# How a three-helix minibinder meets the receiver-domain face of a Bacillota response regulator

Target, a response regulator transcription factor from Bacillota: MIRVVIAEDHHIVREGLRVLLERTGEIEIVGEADDGEKALRLIKRLRPDVALIDIVMPAFNGNQLLVKLKELNLPTIPIVLSMYSEPEVVREALKNGARGYLLKSSVFQELMIAIRACLNNETYLSPAISQLLVEDYITEKESLSRSLTPRESELLQLIVKGYKNREIAERMMIALKTVENHRANIMKKLNVTNTAELIVTAVKEGIVKLDE

Starting binder, a 76-residue minibinder: SEEEERRRRALRRLYERMERRLEELAGEMPPEEAMDRVQEEGVREALRLGLAEEDDEDEARLIFRWFLDYYRAAAQ

Here is the predicted structure of the unmutated complex.
Amino acid sequence: MIRVVIAEDHHIVREGLRVLLERTGEIEIVGEADDGEKALRLIKRLRPDVALIDIVMPAFNGNQLLVKLKELNLPTIPIVLSMYSEPEVVREALKNGARGYLLKSSVFQELMIAIRACLNNETYLSPAISQLLVEDYITEKESLSRSLTPRESELLQLIVKGYKNREIAERMMIALKTVENHRANIMKKLNVTNTAELIVTAVKEGIVKLDE
Amino acid sequence: SEEEERRRRALRRLYERMERRLEELAGEMPPEEAMDRVQEEGVREALRLGLAEEDDEDEARLIFRWFLDYYRAAAQ
């Protein structure tokens, strides 16, 4: 019997999941919680195999719960069930330690597949989620300039024109340390490690033009 | 608690009624149309019985779709 905790604030969803999961004959629901704080306490005490987590919960949401499970190095496998498919939402959950991400609009058999895959130390994403992440990756790469803030874009233009950090600080009326922080953030966003790579990437990806 | 058990029993009975309803509609209409109708009947009944509230109507619709999908796959 796979031991499961459900973290979901909607009564009908939580109760409906319990009845449906128990009907499989493979799942024991060992706890239910309607907020992340209660869920964390149950997970720490009961040490379930899997936690089914809704991202949207009042007070202590599912992302905060994911972060806490990761920080405490708990062995419970967190699987997200969500109405949200937006790539940023999915990436945040995965970054925070989710081992599976499924849409509530998916078929139920997909949840059982996800549970079994995660118990085999795999990460499960429904095909629809996987497709959206791939499409987002392709679009993000094509639209790198849209990932920069207006201030970061302004600073990158000055870097490509060859201004030194102190000159940039003066022109933008910000502290030298702030210039250094923005530069580091831009390098991280563009996945580069030095100024030469930064300039090449900025020009190659069409974020800035040298003839300006 | 006794109230939680009563709600659980009511929900099990609702699932059983949805199963029977889906079987009654089998052959009378396309499978997806029958699924949609039973799903909506289930939502209305859940609201009537107090198993769901207006704020939860969409959530009830989703979980009932999961149940019906499971039931149909198992019947094949």

## The site and the starting interface

Response regulators are bacterial signalling proteins, typically switched by phosphorylation. The structures here, and every verdict on whether a change helped or hurt, were computed, not measured.

The target's site was built around the helical stretch from H11 to T24, which mixes greasy residues (I12, V13, L17, V19, L20) with charged ones (E15, R18, E22, R23). Beside it lay a second patch formed by L81, K104, S106 and F108. The binder used its first and third helices, plus a loop leading into the third. On the first helix, R7, R12 and E19 formed salt bridges with the target's E15, E22 and R23. On the third, W66 packed among L17, L81, K104 and F108, and its side chain hydrogen-bonded to the backbone of K104 and S106.

## First helix, facing E15, R18 and V19

The first mutant carried one replacement, R to I at position 8. It was predicted to stabilize the complex, a plain gain, and became the working design. The binder's R8 had sat against the target's R18, positive beside positive. I8 still packed on R18 and also reached E15, so the likely benefit was losing the repulsion while keeping the contact.

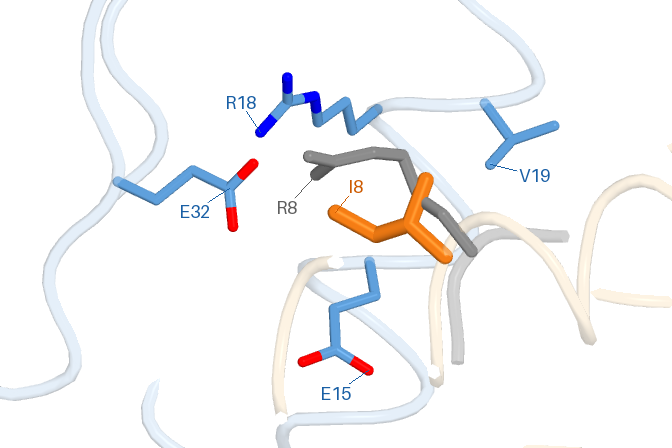
R to I at position 8, with the old side chain gray, the new one orange and the target's E15, R18 and V19 blue. These views use one predicted model apiece and draw its polar contacts as dashes; the text follows the consensus of the predictions, so the two can differ.

The next mutant combined E to Q at position 5, R to K at position 12 and E to P at position 59. It was far less likely to bind, by the model, so I8 remained the only change carried forward. K12 kept the positive charge but lost R12's contacts with the target's V19 and E22, while P59 kept H10 and lost V13. Y15, itself unchanged, also let go of G16 and V19. Proline fits poorly inside a helix, which may have contributed, but the three replacements cannot be separated.

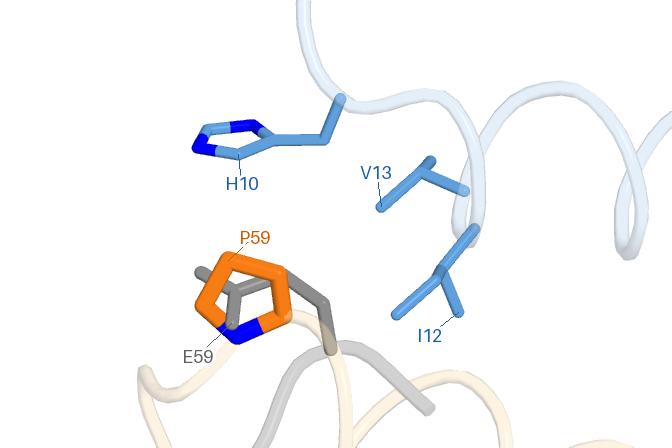
E to P at position 59, near the target's H10, I12 and V13.

Tryptophan then went in at three places: E to W at position 5, Y to W at position 15 and E to W at position 19. The model expected a large loss of stability, and the working design stood. W15 packed on V19, L20 and R23 but gave up the hydrogen bond from Y15's side chain to the backbone of G16. W19 only grazed R23, where E19 had formed a salt bridge. An uncharged ring cannot replace that charge pairing, a plausible part of the loss.

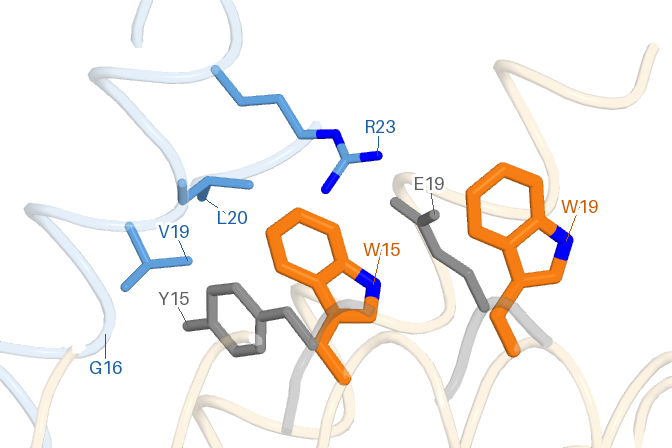
Y to W at position 15 and E to W at position 19, beside the target's G16, V19, L20 and R23.

## Loop and third helix around I12

Another mutant brought together E to P at position 4, L to F at position 11 and L to G at position 51. It was predicted to destabilize the complex severely and was set aside. F11 held the same target residues as L11, I12 and E15, and P4 removed a negative charge from near E15. G51 lost the slight touch that L51 had made on I12, and Y70 came away from R23. These modest shifts don't explain so large a drop.

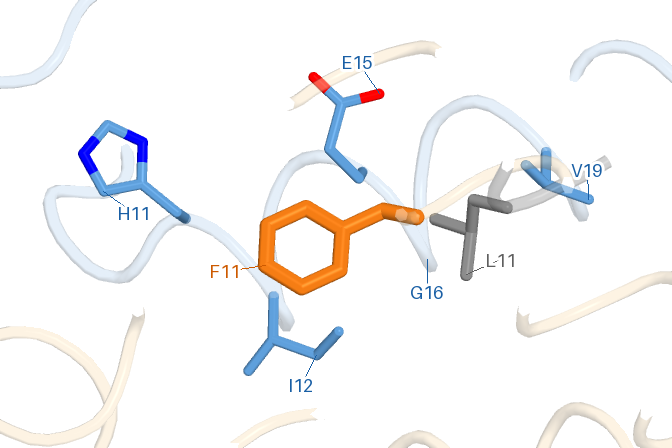
L to F at position 11, near the target's I12, E15 and V19.

R to F at position 12, L to E at position 51 and A to K at position 60 were tried together. This mutant was much less likely to bind, by the model, which could not settle on a reliable placement for it; the working design was kept. Its new contacts therefore can't be read. In the working design, R12 paired with the target's E22 and A60 packed on I12. Phenylalanine cannot form that salt bridge, one likely cost among three changes.

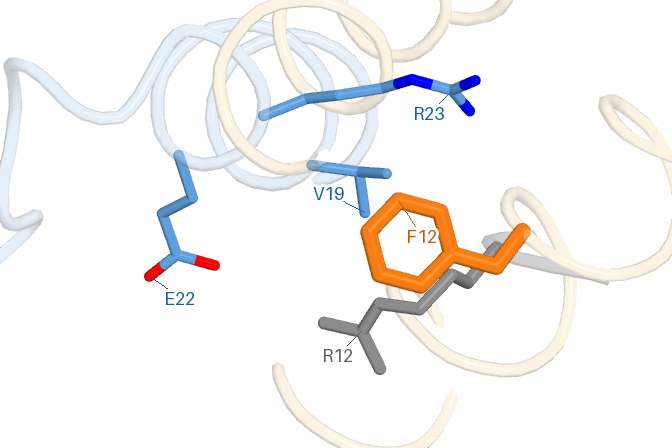
R to F at position 12, laid onto the earlier design's pose near the target's V19, E22 and R23.

A to I at position 60 was tested alone. The complex was predicted to be plainly less stable, and A60 stayed. I60 still packed on the target's I12, and nearby L62 even gained K104, so the contacts do not show what went wrong. The extra bulk may have been hard to accommodate.

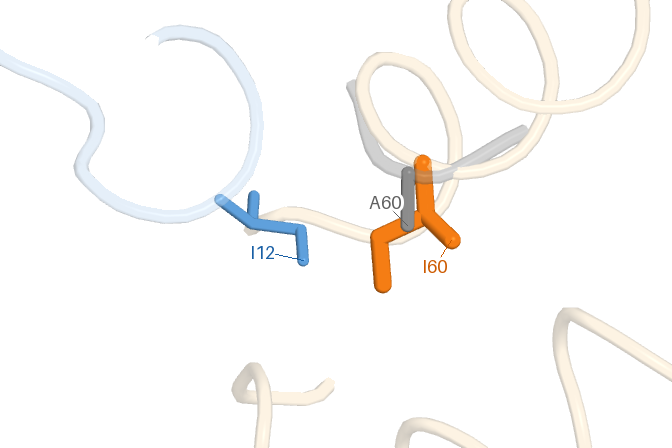
A to I at position 60, facing the target's I12.

## Third helix near R23 and F108, and the loop at position 51

The next mutant joined I to R at position 8, D to A at position 56 and Y to V at position 70. Binding was predicted to be far weaker, with no dependable arrangement of the two chains, so all three replacements were dropped. The first restored the arginine that had faced R18. At position 70, tyrosine had packed on the target's L20, R23, T24 and F108; valine is smaller and has no aromatic ring, so it probably could not cover that ground. The individual costs remain unknown.

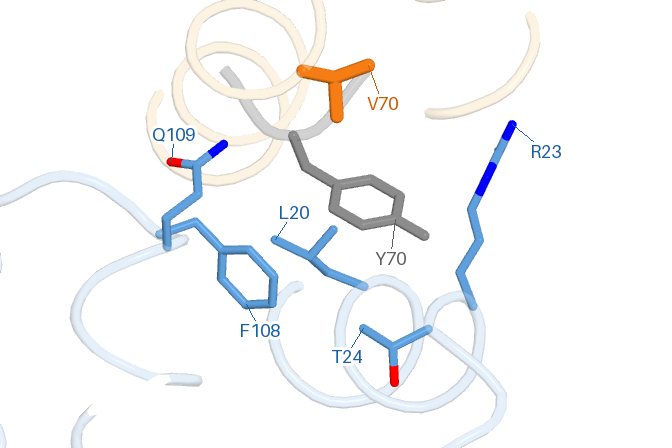
Y to V at position 70, laid onto the earlier design's pose near the target's L20, R23, T24 and F108.

L to H at position 51, E to T at position 59 and F to L at position 67 formed another triple mutant. By the model it was far less likely to bind, again without a trustworthy pose, and the working design did not change. E59 had packed on the target's H10 and V13, and F67 on R23. Threonine lacks glutamate's charge and leucine lacks an aromatic ring, but nothing here shows which replacement mattered.

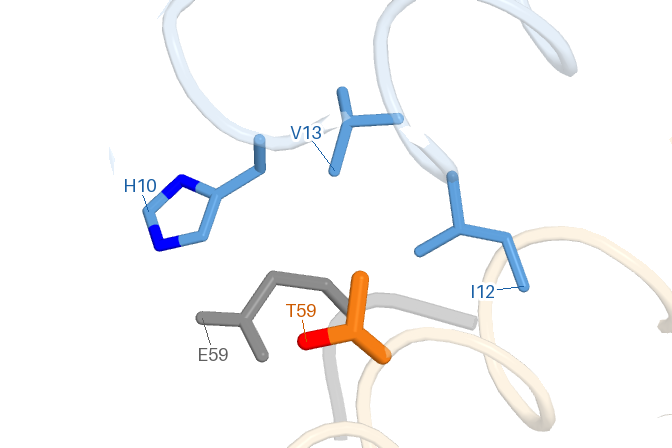
E to T at position 59, near the target's H10, I12 and V13.

L to S at position 51 came by itself. It was predicted to destabilize the complex strongly, and L51 was retained. S51 made no lasting contact with the target, and the first helix rearranged: R7 lost its salt bridge with E15, R12 took up E15 instead, and I8 left R18. Serine is smaller and more polar than leucine, so it was probably a poor match for the greasy I12.

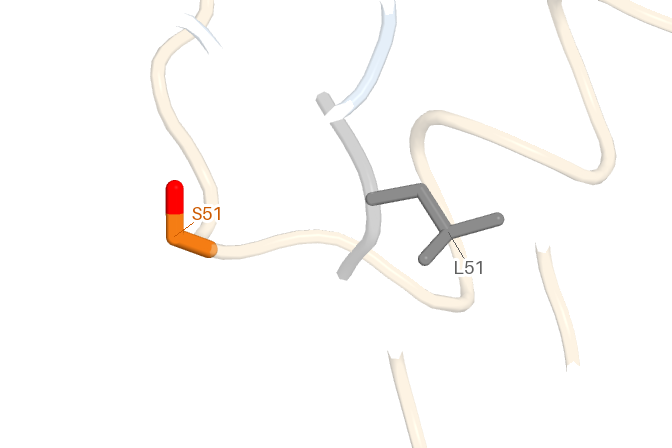
L to S at position 51, with the old binder laid onto the new pose and no target residue close enough to be drawn.

## Position 51, the edge near R23, and position 60

The following mutant had E to D at position 4, L to W at position 51 and Y to E at position 71. It was more likely to bind, by the model, a plain improvement, and D4, W51 and E71 joined I8 in the working design. W51 packed on the target's I12 and hydrogen-bonded to E15, where L51 had made only slight contact. E71 formed a salt bridge with R23. The larger aromatic surface at position 51 may have helped, though the gain belongs to the trio.

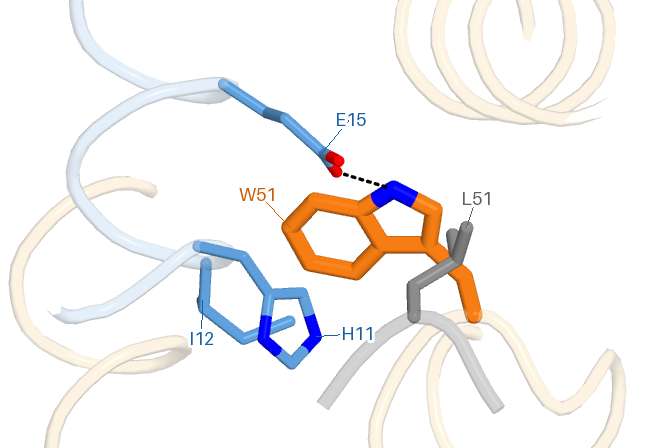
L to W at position 51, near the target's H11, I12 and E15.

With that background, A to W at position 60 was tried alone. The prediction was a severe loss of stability, and alanine stayed. W60 packed more fully on the target's I12 than A60 had, yet R7 lost its hydrogen bond to H11, L11 lost E15 and Y15 lost the backbone of G16. A side chain this large probably disturbed the fit of the first helix.

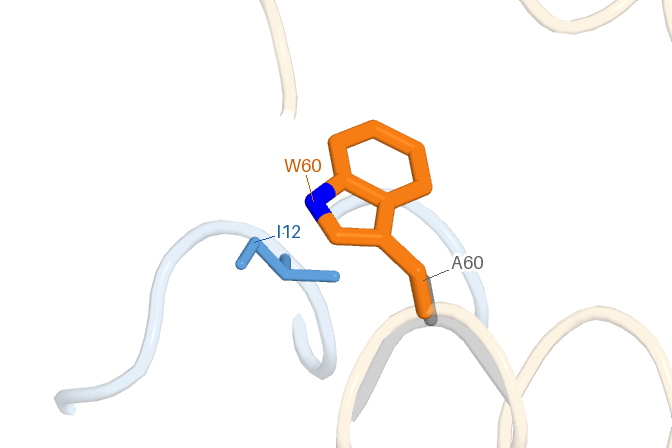
A to W at position 60, facing the target's I12.

Three replacements followed together: Y to F at position 15, E to D at position 59 and E to L at position 71. The complex was predicted to be plainly more stable, and F15, D59 and L71 entered the working design. F15 kept V19 and L20 without the hydrogen bond to G16's backbone. D59 kept I12 and V13 but not H10, and L71 gave up the salt bridge with R23. Meanwhile W66 and F67 both gained L20. That added greasy contact may have outweighed the lost polar ones.

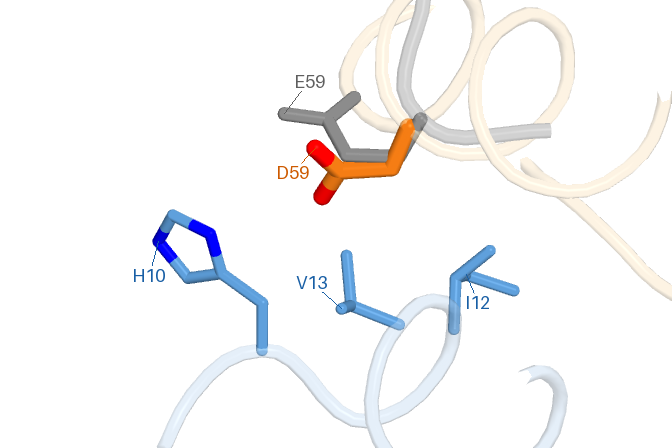
E to D at position 59, near the target's H10, I12 and V13.

## I12, G16 and E15

A to S at position 52, D to G at position 56 and A to S at position 60 were combined next. This mutant was far less likely to bind, by the model, and none of it was kept. S52 lost a faint touch on the target's I12, G56 lost D56's packing there, and S60 touched I12 as lightly as A60 had. Glycine has no side chain to pack with, a possible factor, but the blame cannot be divided.

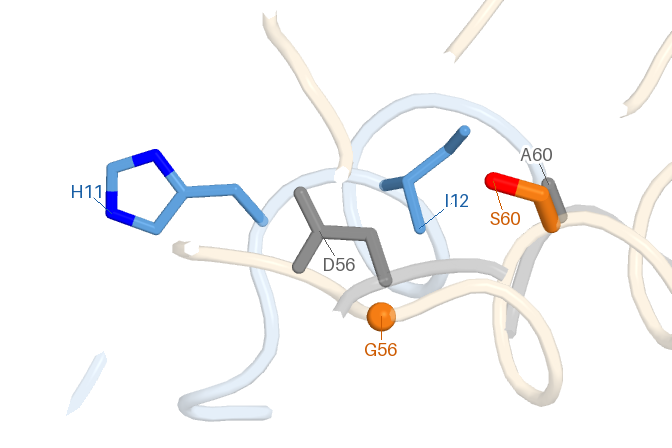
D to G at position 56 and A to S at position 60, near the target's H11 and I12.

Another mutant held F to H at position 15, L to F at position 62 and I to K at position 63. It was predicted to destabilize the complex greatly, its pose was unreliable, and the working design stood. I63 had packed on the target's I12 and G16, F15 on V19 and L20, and L62 on K104. Lysine puts a charge where isoleucine had met a greasy neighbour, which is likely to have hurt.

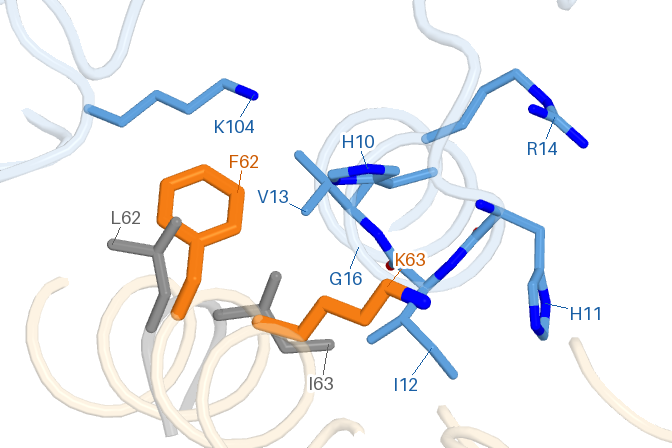
L to F at position 62 and I to K at position 63, laid onto the earlier design's pose near the target's I12, G16 and K104.

R to P at position 7 was examined alone. It was less likely to bind, by the model, a plain setback, and R7 was kept. P7 barely met the target's E15, whereas R7 had formed a salt bridge with it and a hydrogen bond to H11. W51 did regain its hydrogen bond to E15, but proline cannot supply the lost positive charge, the likeliest reason for the decline.

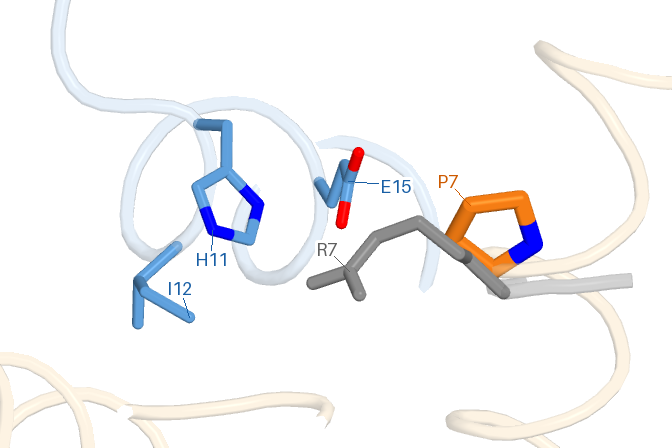
R to P at position 7, near the target's H11, I12 and E15.

## The final design

The best design was therefore the one carrying D4, I8, F15, W51, D59 and L71, predicted to bind far better than the start.

Final binder: SEEDERRIRALRRLFERMERRLEELAGEMPPEEAMDRVQEEGVREALRLGWAEEDDEDDARLIFRWFLDYLRAAAQ

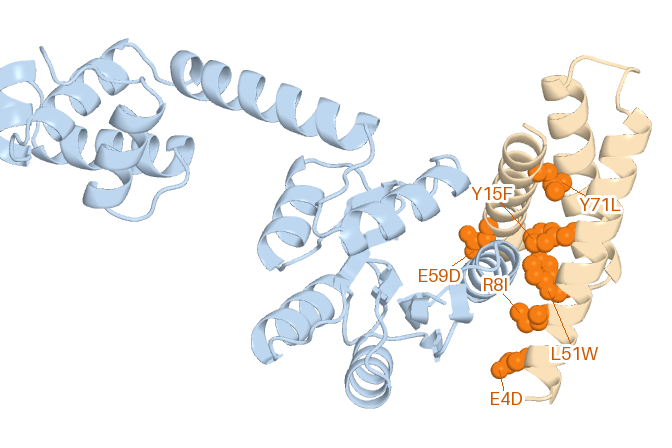
The whole final complex, with the target pale blue, the binder pale orange and the side chains that differ from the start shown as orange spheres.

## What this target wants from a binder

The predictions favor a first helix that matches the target's charges and fills the gaps between them with greasy side chains. R7 facing E15 has the clearest support, because its replacement was tested alone. R12 facing E22 and E19 facing R23 look worth keeping, though their replacements came only in groups. Position 8, beside R18, favors a greasy residue over another positive charge. At position 15, phenylalanine against V19 and L20 appeared in a favorable group, while tryptophan and histidine appeared in unfavorable ones.

Around I12, the predictions favor tryptophan at position 51 and warn against serine there; glycine, glutamate and histidine fared badly only in company. Position 60 favors alanine: isoleucine and tryptophan each hurt alone, so more contact with I12 was no guarantee of better binding. An acidic residue at position 59 seems suitable, with aspartate part of the final design.

Farther along the third helix, greasy I63 and L62 and aromatic F67 and Y70 are sensible to preserve, although their replacements were never isolated. W66 spans the site from L17 to F108 and was never varied, so its importance is inferred from its contacts alone. The salt bridge from position 71 to R23 appears dispensable, since the design improved overall without it.